Q: What is the target?

A: It is pdtaR, a putative transcriptional regulatory protein from Erythrobacteraceae, possibly just one domain of it. Everything said here about structures and binding comes from computed predictions, not measurements.

Q: Where does the binder sit, given these starting sequences?

Target: MLSALNTIKMEVQPITCAGQSRKVLVVEDEALILMDLSMALEVAGYRVTGEALSLGDARRLLKSEKPEVAVLDINVGNETVWPLARELAGQGIALVFVSANLHHEQLRDEFAGWPRLEKPVECAKLVTAIEAATTQAKT

Binder: QNSEFQSLLRRKAKEKNPELKRYMENGDYDEFYRALLEIIDEVEDEVDDEDVEEYRELVASYIERRKARQQ

The predicted pose of the binder on its target:
Amino acid sequence: MLSALNTIKMEVQPITCAGQSRKVLVVEDEALILMDLSMALEVAGYRVTGEALSLGDARRLLKSEKPEVAVLDINVGNETVWPLARELAGQGIALVFVSANLHHEQLRDEFAGWPRLEKPVECAKLVTAIEAATTQAKT
Amino acid sequence: QNSEFQSLLRRKAKEKNPELKRYMENGDYDEFYRALLEIIDEVEDEVDDEDVEEYRELVASYIERRKARQQ
Repeated sequence: MLSALNTIKMEVQPITCAGQSRKVLVVEDEALILMDLSMALEVAGYRVTGEALSLGDARRLLKSEKPEVAVLDINVGNETVWPLARELAGQGIALVFVSANLHHEQLRDEFAGWPRLEKPVECAKLVTAIEAATTQAKT
Repeated sequence: QNSEFQSLLRRKAKEKNPELKRYMENGDYDEFYRALLEIIDEVEDEVDDEDVEEYRELVASYIERRKARQQ
């Protein structure tokens, strides 16, 4: 499995969305991958306001500050992200899914409208997905 | 394009993940980042690869930006 580390190392370049400093929640159970994603997002001009290594910690962070978009690994520990994703979508928060395996029925059905990226995550594709997701959440 | 350092780094970080998770969940961010930098230093000592030094600089710079934002 390729990791975000490979993508960040080879393709880290400033990609700035002029006039937008979107608040991002990142949920990923491997601490190294979480840091790599957060670094890439901040280089791209986003504000990472929440970093969670578990679904429980993500819910705790949501009580403190509401993000505009959540970047979600589908498998977090021994659980899947679907209950949290429903909660986030219900609050009007945009979703971007990342995973080593995108073959999930929920991505074809319940969450079909949200962007998904296969790991390793390229920074440019992550930025594109976030902007598409936030545009979708406004409509 | 996994390199030897990237595979080793991920493996070491994965071995330490319970500790790293505990730091972050307790809000011990200084300890979290120190532990990650220590892992990177271990990899640097074991692998002769200029990319490890570059990665360490990226991480250190990121940590400094996070500290400045928290003030």

A: The three-helix, 71-residue minibinder covers a helical patch of the target formed by Ala31, Leu32, Leu34, Met35 and Met39, with Leu53 nearby. The target's acidic Glu30, Asp36, Glu42 and Glu51 border this greasy surface. Each round is compared with the parent sequence, the best design so far.

Q: What do Met24→Ala, Phe32→Met and Glu54→Arg do in the first round?

A: Predicted binding is about level, so the parent stays. In helix 1, the small Ala24 keeps target Leu53 but loses Leu34, while Met32 in helix 2 adds Leu53. In helix 3, Arg54 turns a salt bridge with target Lys9 into a like-charge pairing. Gains and losses may cancel.

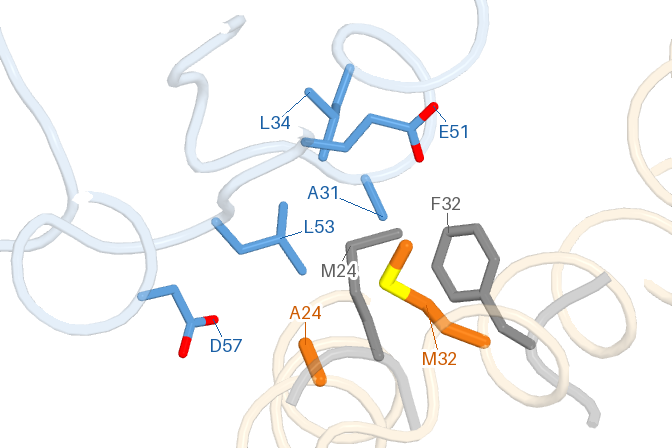
Met24→Ala and Phe32→Met near target Ala31, Leu34 and Leu53, with old side chains gray, new ones orange and target residues blue. The close-ups each come from a single predicted structure, whose polar contacts are dashed; the text goes by what most predictions agree on, which may be fewer bonds.

Q: What about Glu25→Lys, in helix 1?

A: It makes no real difference in silico and is dropped. Glu25 lies near target Asp57, and Lys25 near target Arg60, so reversing the charge seems to exchange one repulsion for another.

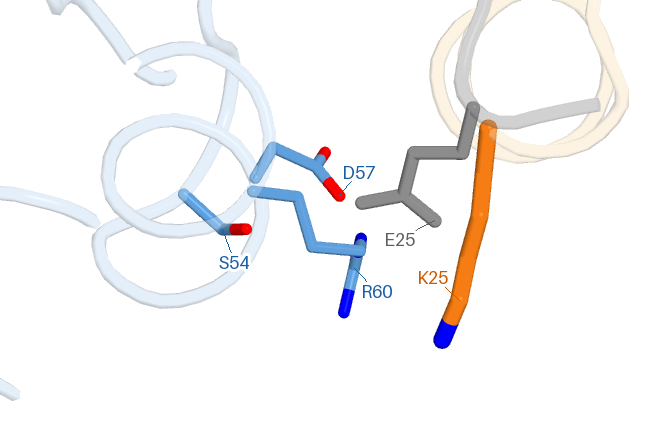
Glu25→Lys with target Ser54, Asp57 and Arg60.

Q: And Glu25→Asp?

A: This is a better predicted binder and becomes the parent sequence. The shorter acid remains near target Asp57 but adds a hydrogen bond to target Ser54, which may explain the gain. Binder Tyr55 also picks up target Leu32.

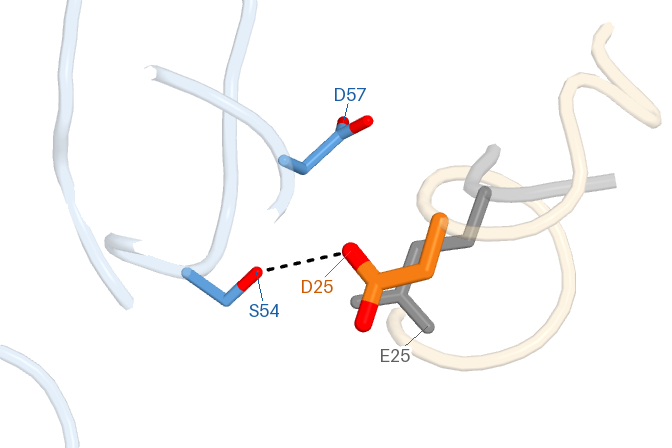
Glu25→Asp with target Ser54 and Asp57.

Q: How do Asp25→Glu, Leu58→Ile and Arg69→Phe fare?

A: They underperform in silico and are discarded. Glu25 gives up the hydrogen bond to target Ser54. In helix 3, Ile58 gains packing against target Leu5, Ile8 and Met39, but uncharged Phe69 cannot keep the salt bridge to target Glu42. The polar losses may outweigh the packing.

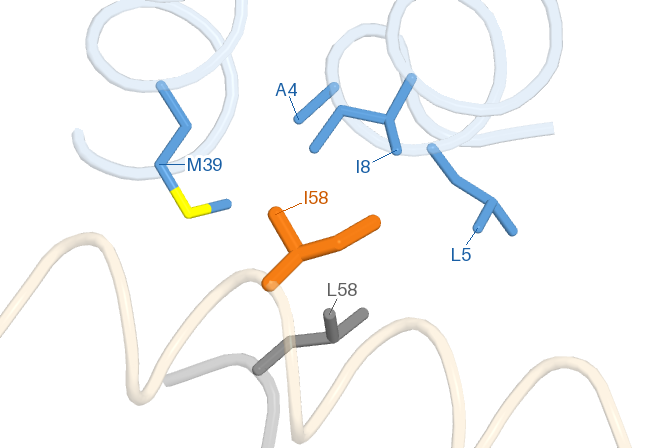
Leu58→Ile with target Leu5, Ile8 and Met39.

Q: What happens with Gln6→Arg, in helix 1?

A: Predicted binding hardly moves, and the parent is retained. Gln6 has no lasting contact in this parent, whereas Arg6 lies against target Leu32 and pairs with Asp36. Binder Ala13 and Met24 lose some packing, perhaps offsetting that.

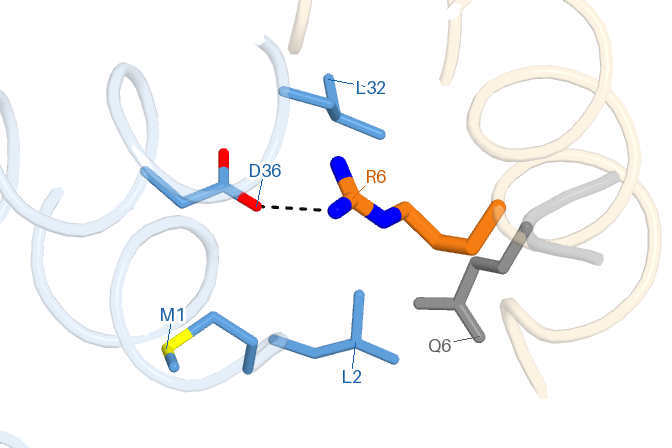
Gln6→Arg with target Leu32 and Asp36.

Q: What comes of Tyr33→Phe, Leu36→Trp and Tyr62→Arg?

A: The result is a much poorer predicted binder, and is set aside. In helix 2, both new rings keep target Met35, and Trp36 adds Ala31 and Leu32. In helix 3, Arg62 forms salt bridges with target Glu42 and Glu51 but leaves Met35 and Ser38, which the tyrosine covers. Binder Tyr55 also loses its hydrogen bond to target Asp36. No single replacement can be blamed.

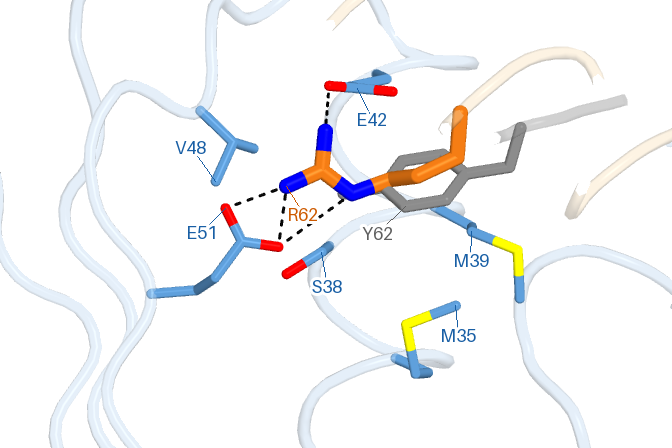
Tyr62→Arg with target Met35, Met39, Glu42 and Glu51.

Q: And Arg10→Tyr with Phe32→Trp and Leu36→Met?

A: The variant underperforms in silico, leaving the parent in place. The binder shifts, and Tyr10 in helix 1 trades a salt bridge with target Glu30 for packing on Ile33 and a hydrogen bond to Asp36. Trp32 loses target Ala31, and Met36 moves from target Met35 to Leu32. The disturbed helix 2 packing could be the cost.

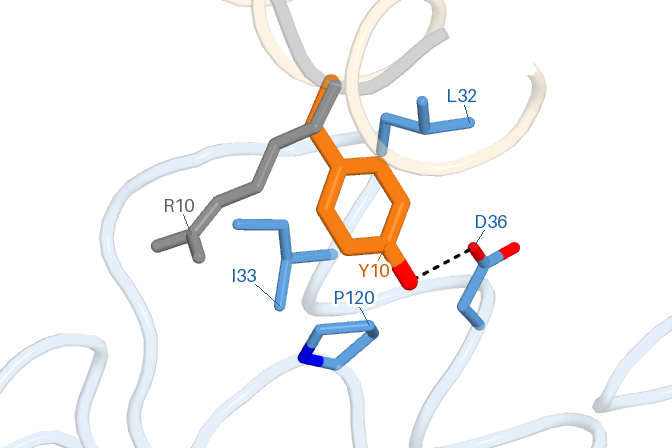
Arg10→Tyr with target Leu32, Ile33, Asp36 and Pro120, the parent overlaid on the new pose.

Q: What does Leu20→Trp do, in helix 1?

A: It gives a poorer predicted binder and is not kept. Either side chain touches only target Ala31, while binder Arg10 and Tyr55 lose target Leu32. The bulky ring may unsettle the fit without adding a partner.

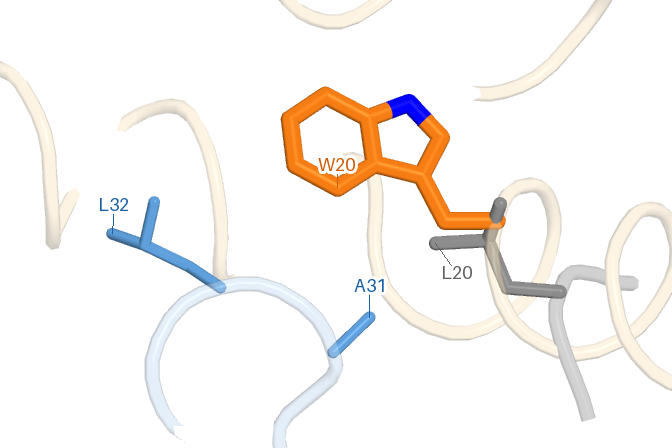
Leu20→Trp with target Ala31 and Leu32.

Q: How do Ser3→Leu, Gln6→Arg and Arg10→Tyr fare?

A: Together they outperform the parent in silico, and all are carried forward. The binder shifts, and helix 1 engages a target loop. Leu3, where serine makes no lasting contact, rests on target Pro120 and Glu122. Arg6 pairs with target Asp36, touches Pro120 and hydrogen-bonds to the Val121 backbone. Tyr10 gives up target Glu30 but covers Leu32, Ile33 and Pro120, with a hydrogen bond to Asp36. Arg6 alone is neutral and Tyr10 appears in an earlier setback, so the credit stays with the combination.

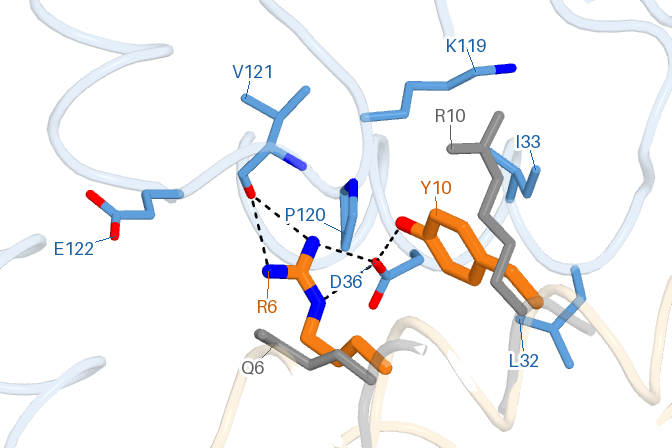
Arg10→Tyr and Gln6→Arg with target Asp36, Pro120 and Val121, the previous parent overlaid on the new pose.

Q: What about Lys21→Arg, Glu54→Arg and Val59→Tyr?

A: This is a poorer predicted binder, so the parent stands. Arg21 in helix 1 adds hydrogen bonds to the backbone of target Asp29 and Leu53, while Arg54 finds no partner. In helix 3, Tyr59 keeps target Met35 and Met39, adds Leu32 and hydrogen-bonds to Asp36. Binder Tyr55 loses its own hold on target Asp36 and Met39, suggesting that the new ring displaces it.

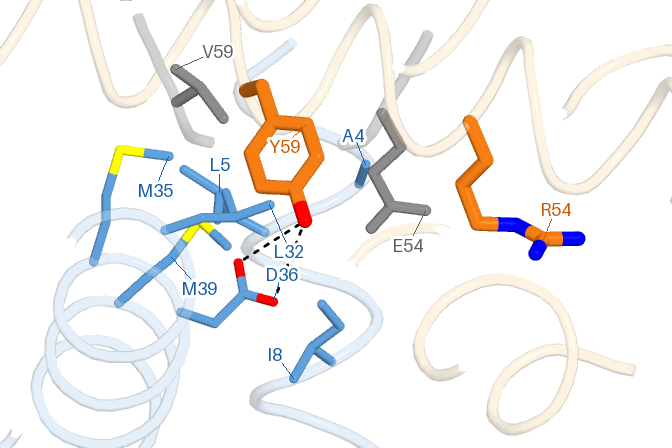
Val59→Tyr and Glu54→Arg with target Ala4, Met35, Asp36 and Met39.

Q: And Leu9→Val, in helix 1?

A: It underperforms badly in silico and is dropped. Both residues touch target Leu32, though binder Tyr55 loses target Met39 and Tyr62 loses packing on target Glu51. Valine is shorter and less suited to helices, which may matter, but the contacts do not explain so large a fall.

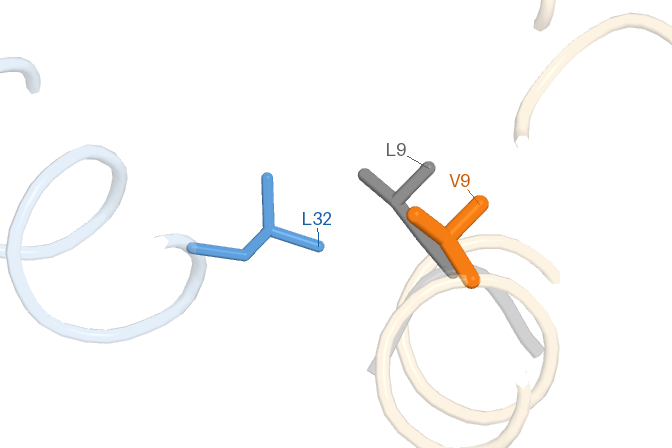
Leu9→Val with target Leu32.

Q: What follows from Asn2→Thr, Tyr62→Glu and Arg66→Gly?

A: They make a far poorer predicted binder, which is rejected. No reliable bound arrangement emerges, so only the old contacts can guide us. Asn2 in helix 1 has no lasting partner, but in helix 3 Tyr62 covers target Met35 and Met39, and Arg66 pairs with target Glu42 and Glu51. Adding an acid and removing a positive charge plausibly suits this acidic edge badly.

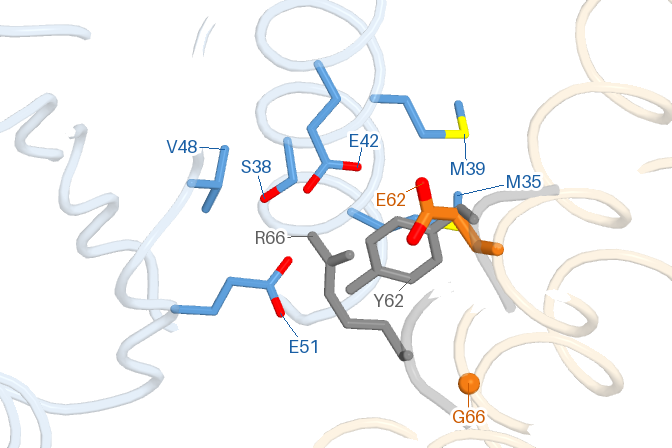
Tyr62→Glu and Arg66→Gly with target Met35, Met39, Glu42 and Glu51, the variant overlaid on the parent's pose.

Q: How about Met24→Phe, Glu54→Ile and Arg69→Glu?

A: These underperform severely in silico and are not kept. Again the binder's placement is uncertain. In the parent, flexible Met24 fits against target Ala31, Leu34 and Leu53, Glu54 only grazes target Ala4, and Arg69 pairs with target Glu42. A rigid ring might crowd the first site and Glu69 might repel target Glu42, but neither effect is isolated.

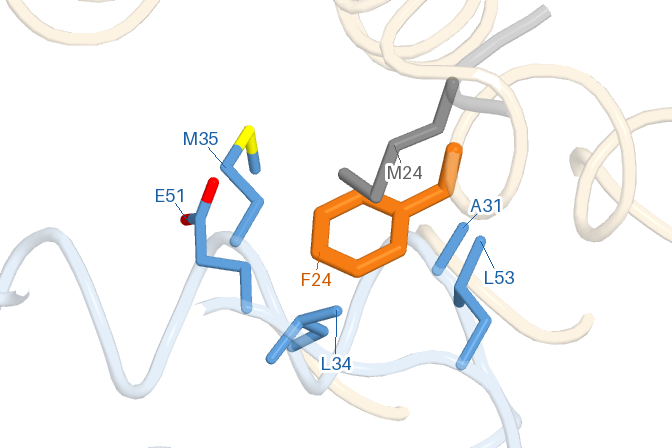
Met24→Phe with target Ala31, Leu34 and Leu53, the variant overlaid on the parent's pose.

Q: What does Asn17→Leu do, in helix 1?

A: It yields a much poorer predicted binder, and the parent remains. Asn17 hydrogen-bonds to the backbone of target Asp29 and Ala31, which a leucine side chain cannot do. Leu17 merely brushes target Asp29, the binder shifts, and its Leu3 and Arg6 leave target Pro120. The amide appears to anchor the helix.

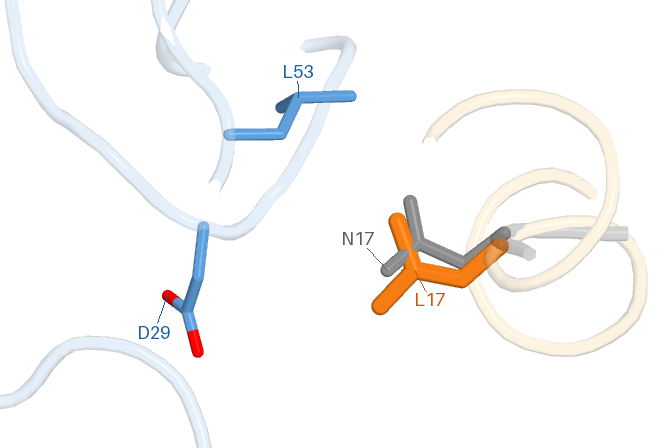
Asn17→Leu with target Asp29 and Leu53, the parent overlaid on the new pose.

Q: And Leu3→Tyr?

A: The two are about even in silico, so Leu3 stays. Tyr3 keeps target Pro120 and loses Glu122, suggesting that either a ring or an aliphatic chain can cover the proline.

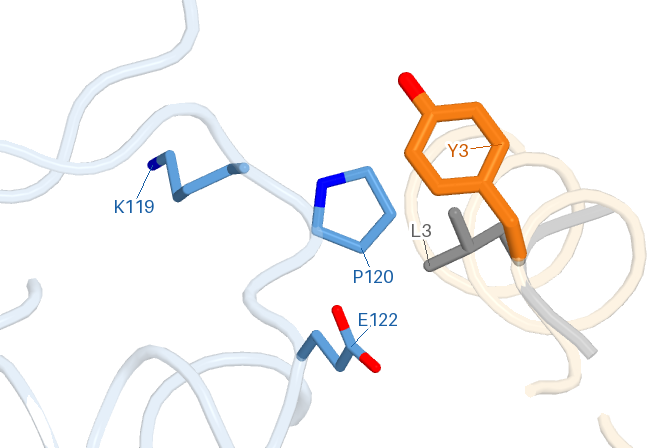
Leu3→Tyr with target Pro120 and Glu122.

Q: What happens with Gln1→Ser, Asn2→Ser and Lys21→Met?

A: The variant falls far below the parent as a predicted binder and is discarded. At the N-terminus, Ser1 loses target Met1, and position 2 still has no partner. Met21 touches target Leu53 as lysine does, but binder Met24 loses target Ala31 and Leu34, and Arg6 loses its bond to target Val121.

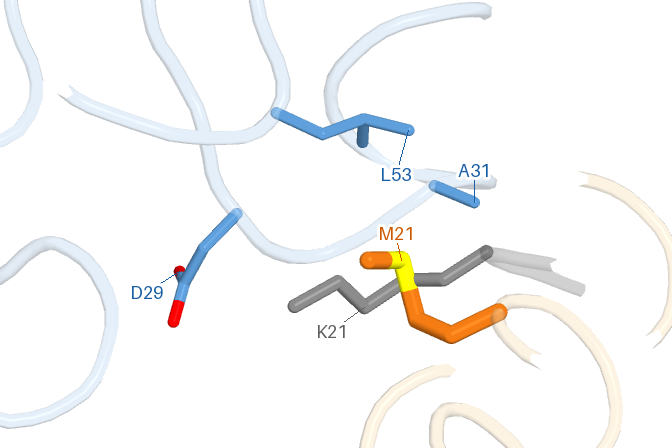
Lys21→Met with target Asp29, Ala31 and Leu53.

Q: What about Lys21→Met alone?

A: It too underperforms heavily in silico and is dropped, so this replacement could account for the previous result. Contact with target Leu53 persists, yet binder Met24 again loses target Ala31 and Leu34, and Phe32 loses target Met35. Lysine's charge may help near target Asp29, though no salt bridge is seen.

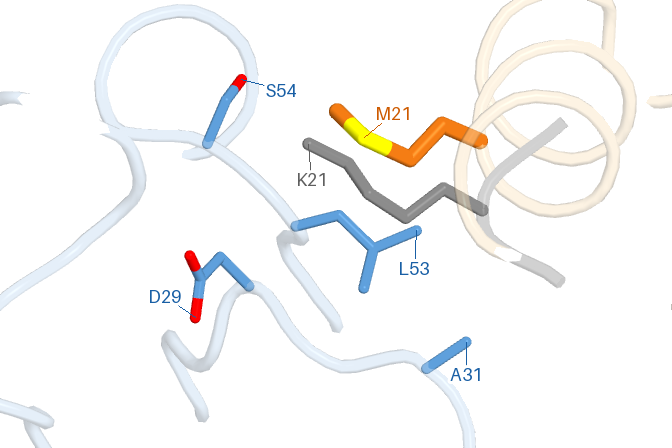
Lys21→Met with target Asp29, Ala31, Leu53 and Ser54.

Q: And Gln1→Val?

A: Predicted binding is essentially unchanged, and the parent is kept. Valine loses glutamine's contact with target Met1, so that contact at the binder's tip seems dispensable.

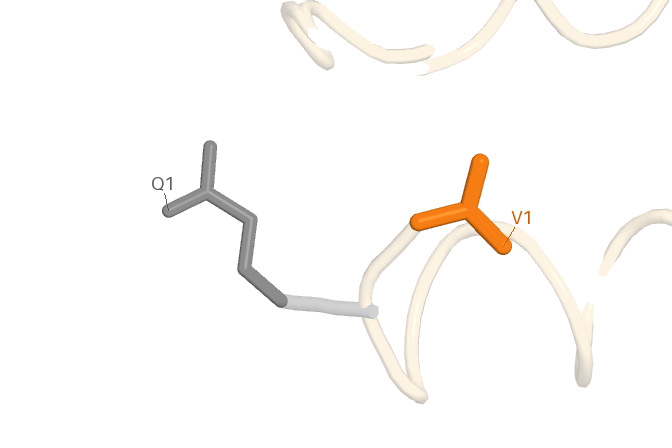
Gln1→Val, with the parent overlaid on the new pose and no target residue close enough to draw.

Q: How do Tyr10→Leu, Phe32→Met and Arg65→Trp fare?

A: They give a far poorer predicted binder and are rejected. Leu10 only skims target Glu30, lacking tyrosine's broad packing and its hydrogen bond to target Asp36. Met32 swaps target Met35 for Leu53. In helix 3, Trp65 spreads over target Met39, Val48 and Glu51 but forfeits the salt bridge to Glu42. The binder shifts, and Leu3 and Arg6 leave target Pro120, possibly because Tyr10 no longer supports them.

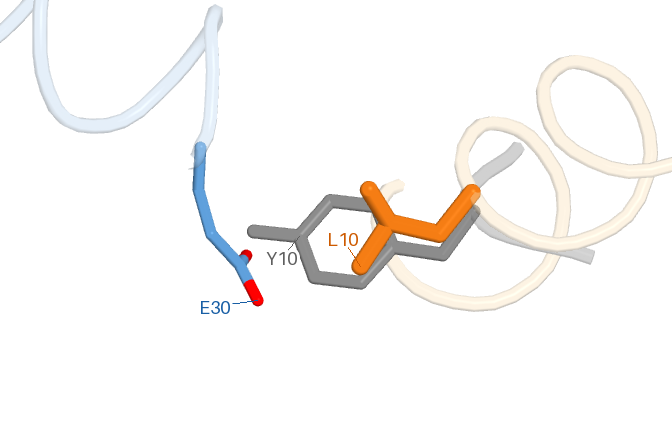
Tyr10→Leu with target Glu30, the parent overlaid on the new pose.

Q: Which design is best overall?

A: The one carrying Ser3→Leu, Gln6→Arg, Arg10→Tyr and Glu25→Asp. It is a far better predicted binder than the start, with a confidently modelled interface.

Its sequence is: QNLEFRSLLYRKAKEKNPELKRYMDNGDYDEFYRALLEIIDEVEDEVDDEDVEEYRELVASYIERRKARQQ

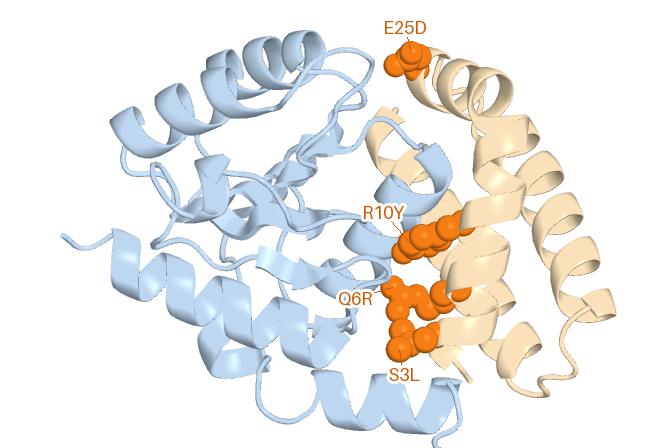
The whole final complex, with the target pale blue, the binder pale orange and side chains that differ from the start as orange spheres.

Q: What does this target want from a binder?

A: In helix 1, the predictions favor leucine or tyrosine at position 3 over target Pro120, together with Arg6 and Tyr10, which link target Asp36 to that loop. Single replacements support keeping Leu9 against target Leu32, the Asn17 amide at the target backbone, and Lys21 beside target Leu53. Aspartate is preferred at position 25, although its hydrogen bond to target Ser54 is absent from the final model.

The target's greasy center is covered by binder Met24, Phe32, Leu36, Leu58 and Val59, while Tyr55 and Tyr62 combine packing with hydrogen bonds to target Asp36 and Glu51. Binder Arg65, Arg66 and Arg69 supply positive charge around target Glu42. Support for these positions is less direct, since those that change do so only in combinations.

The predictions disfavor valine at binder position 9, leucine at 17, tryptophan at 20 and methionine at 21. More tentatively, they argue against acids facing target Glu42 and Glu51, and against large rings that gain contacts at their neighbors' expense.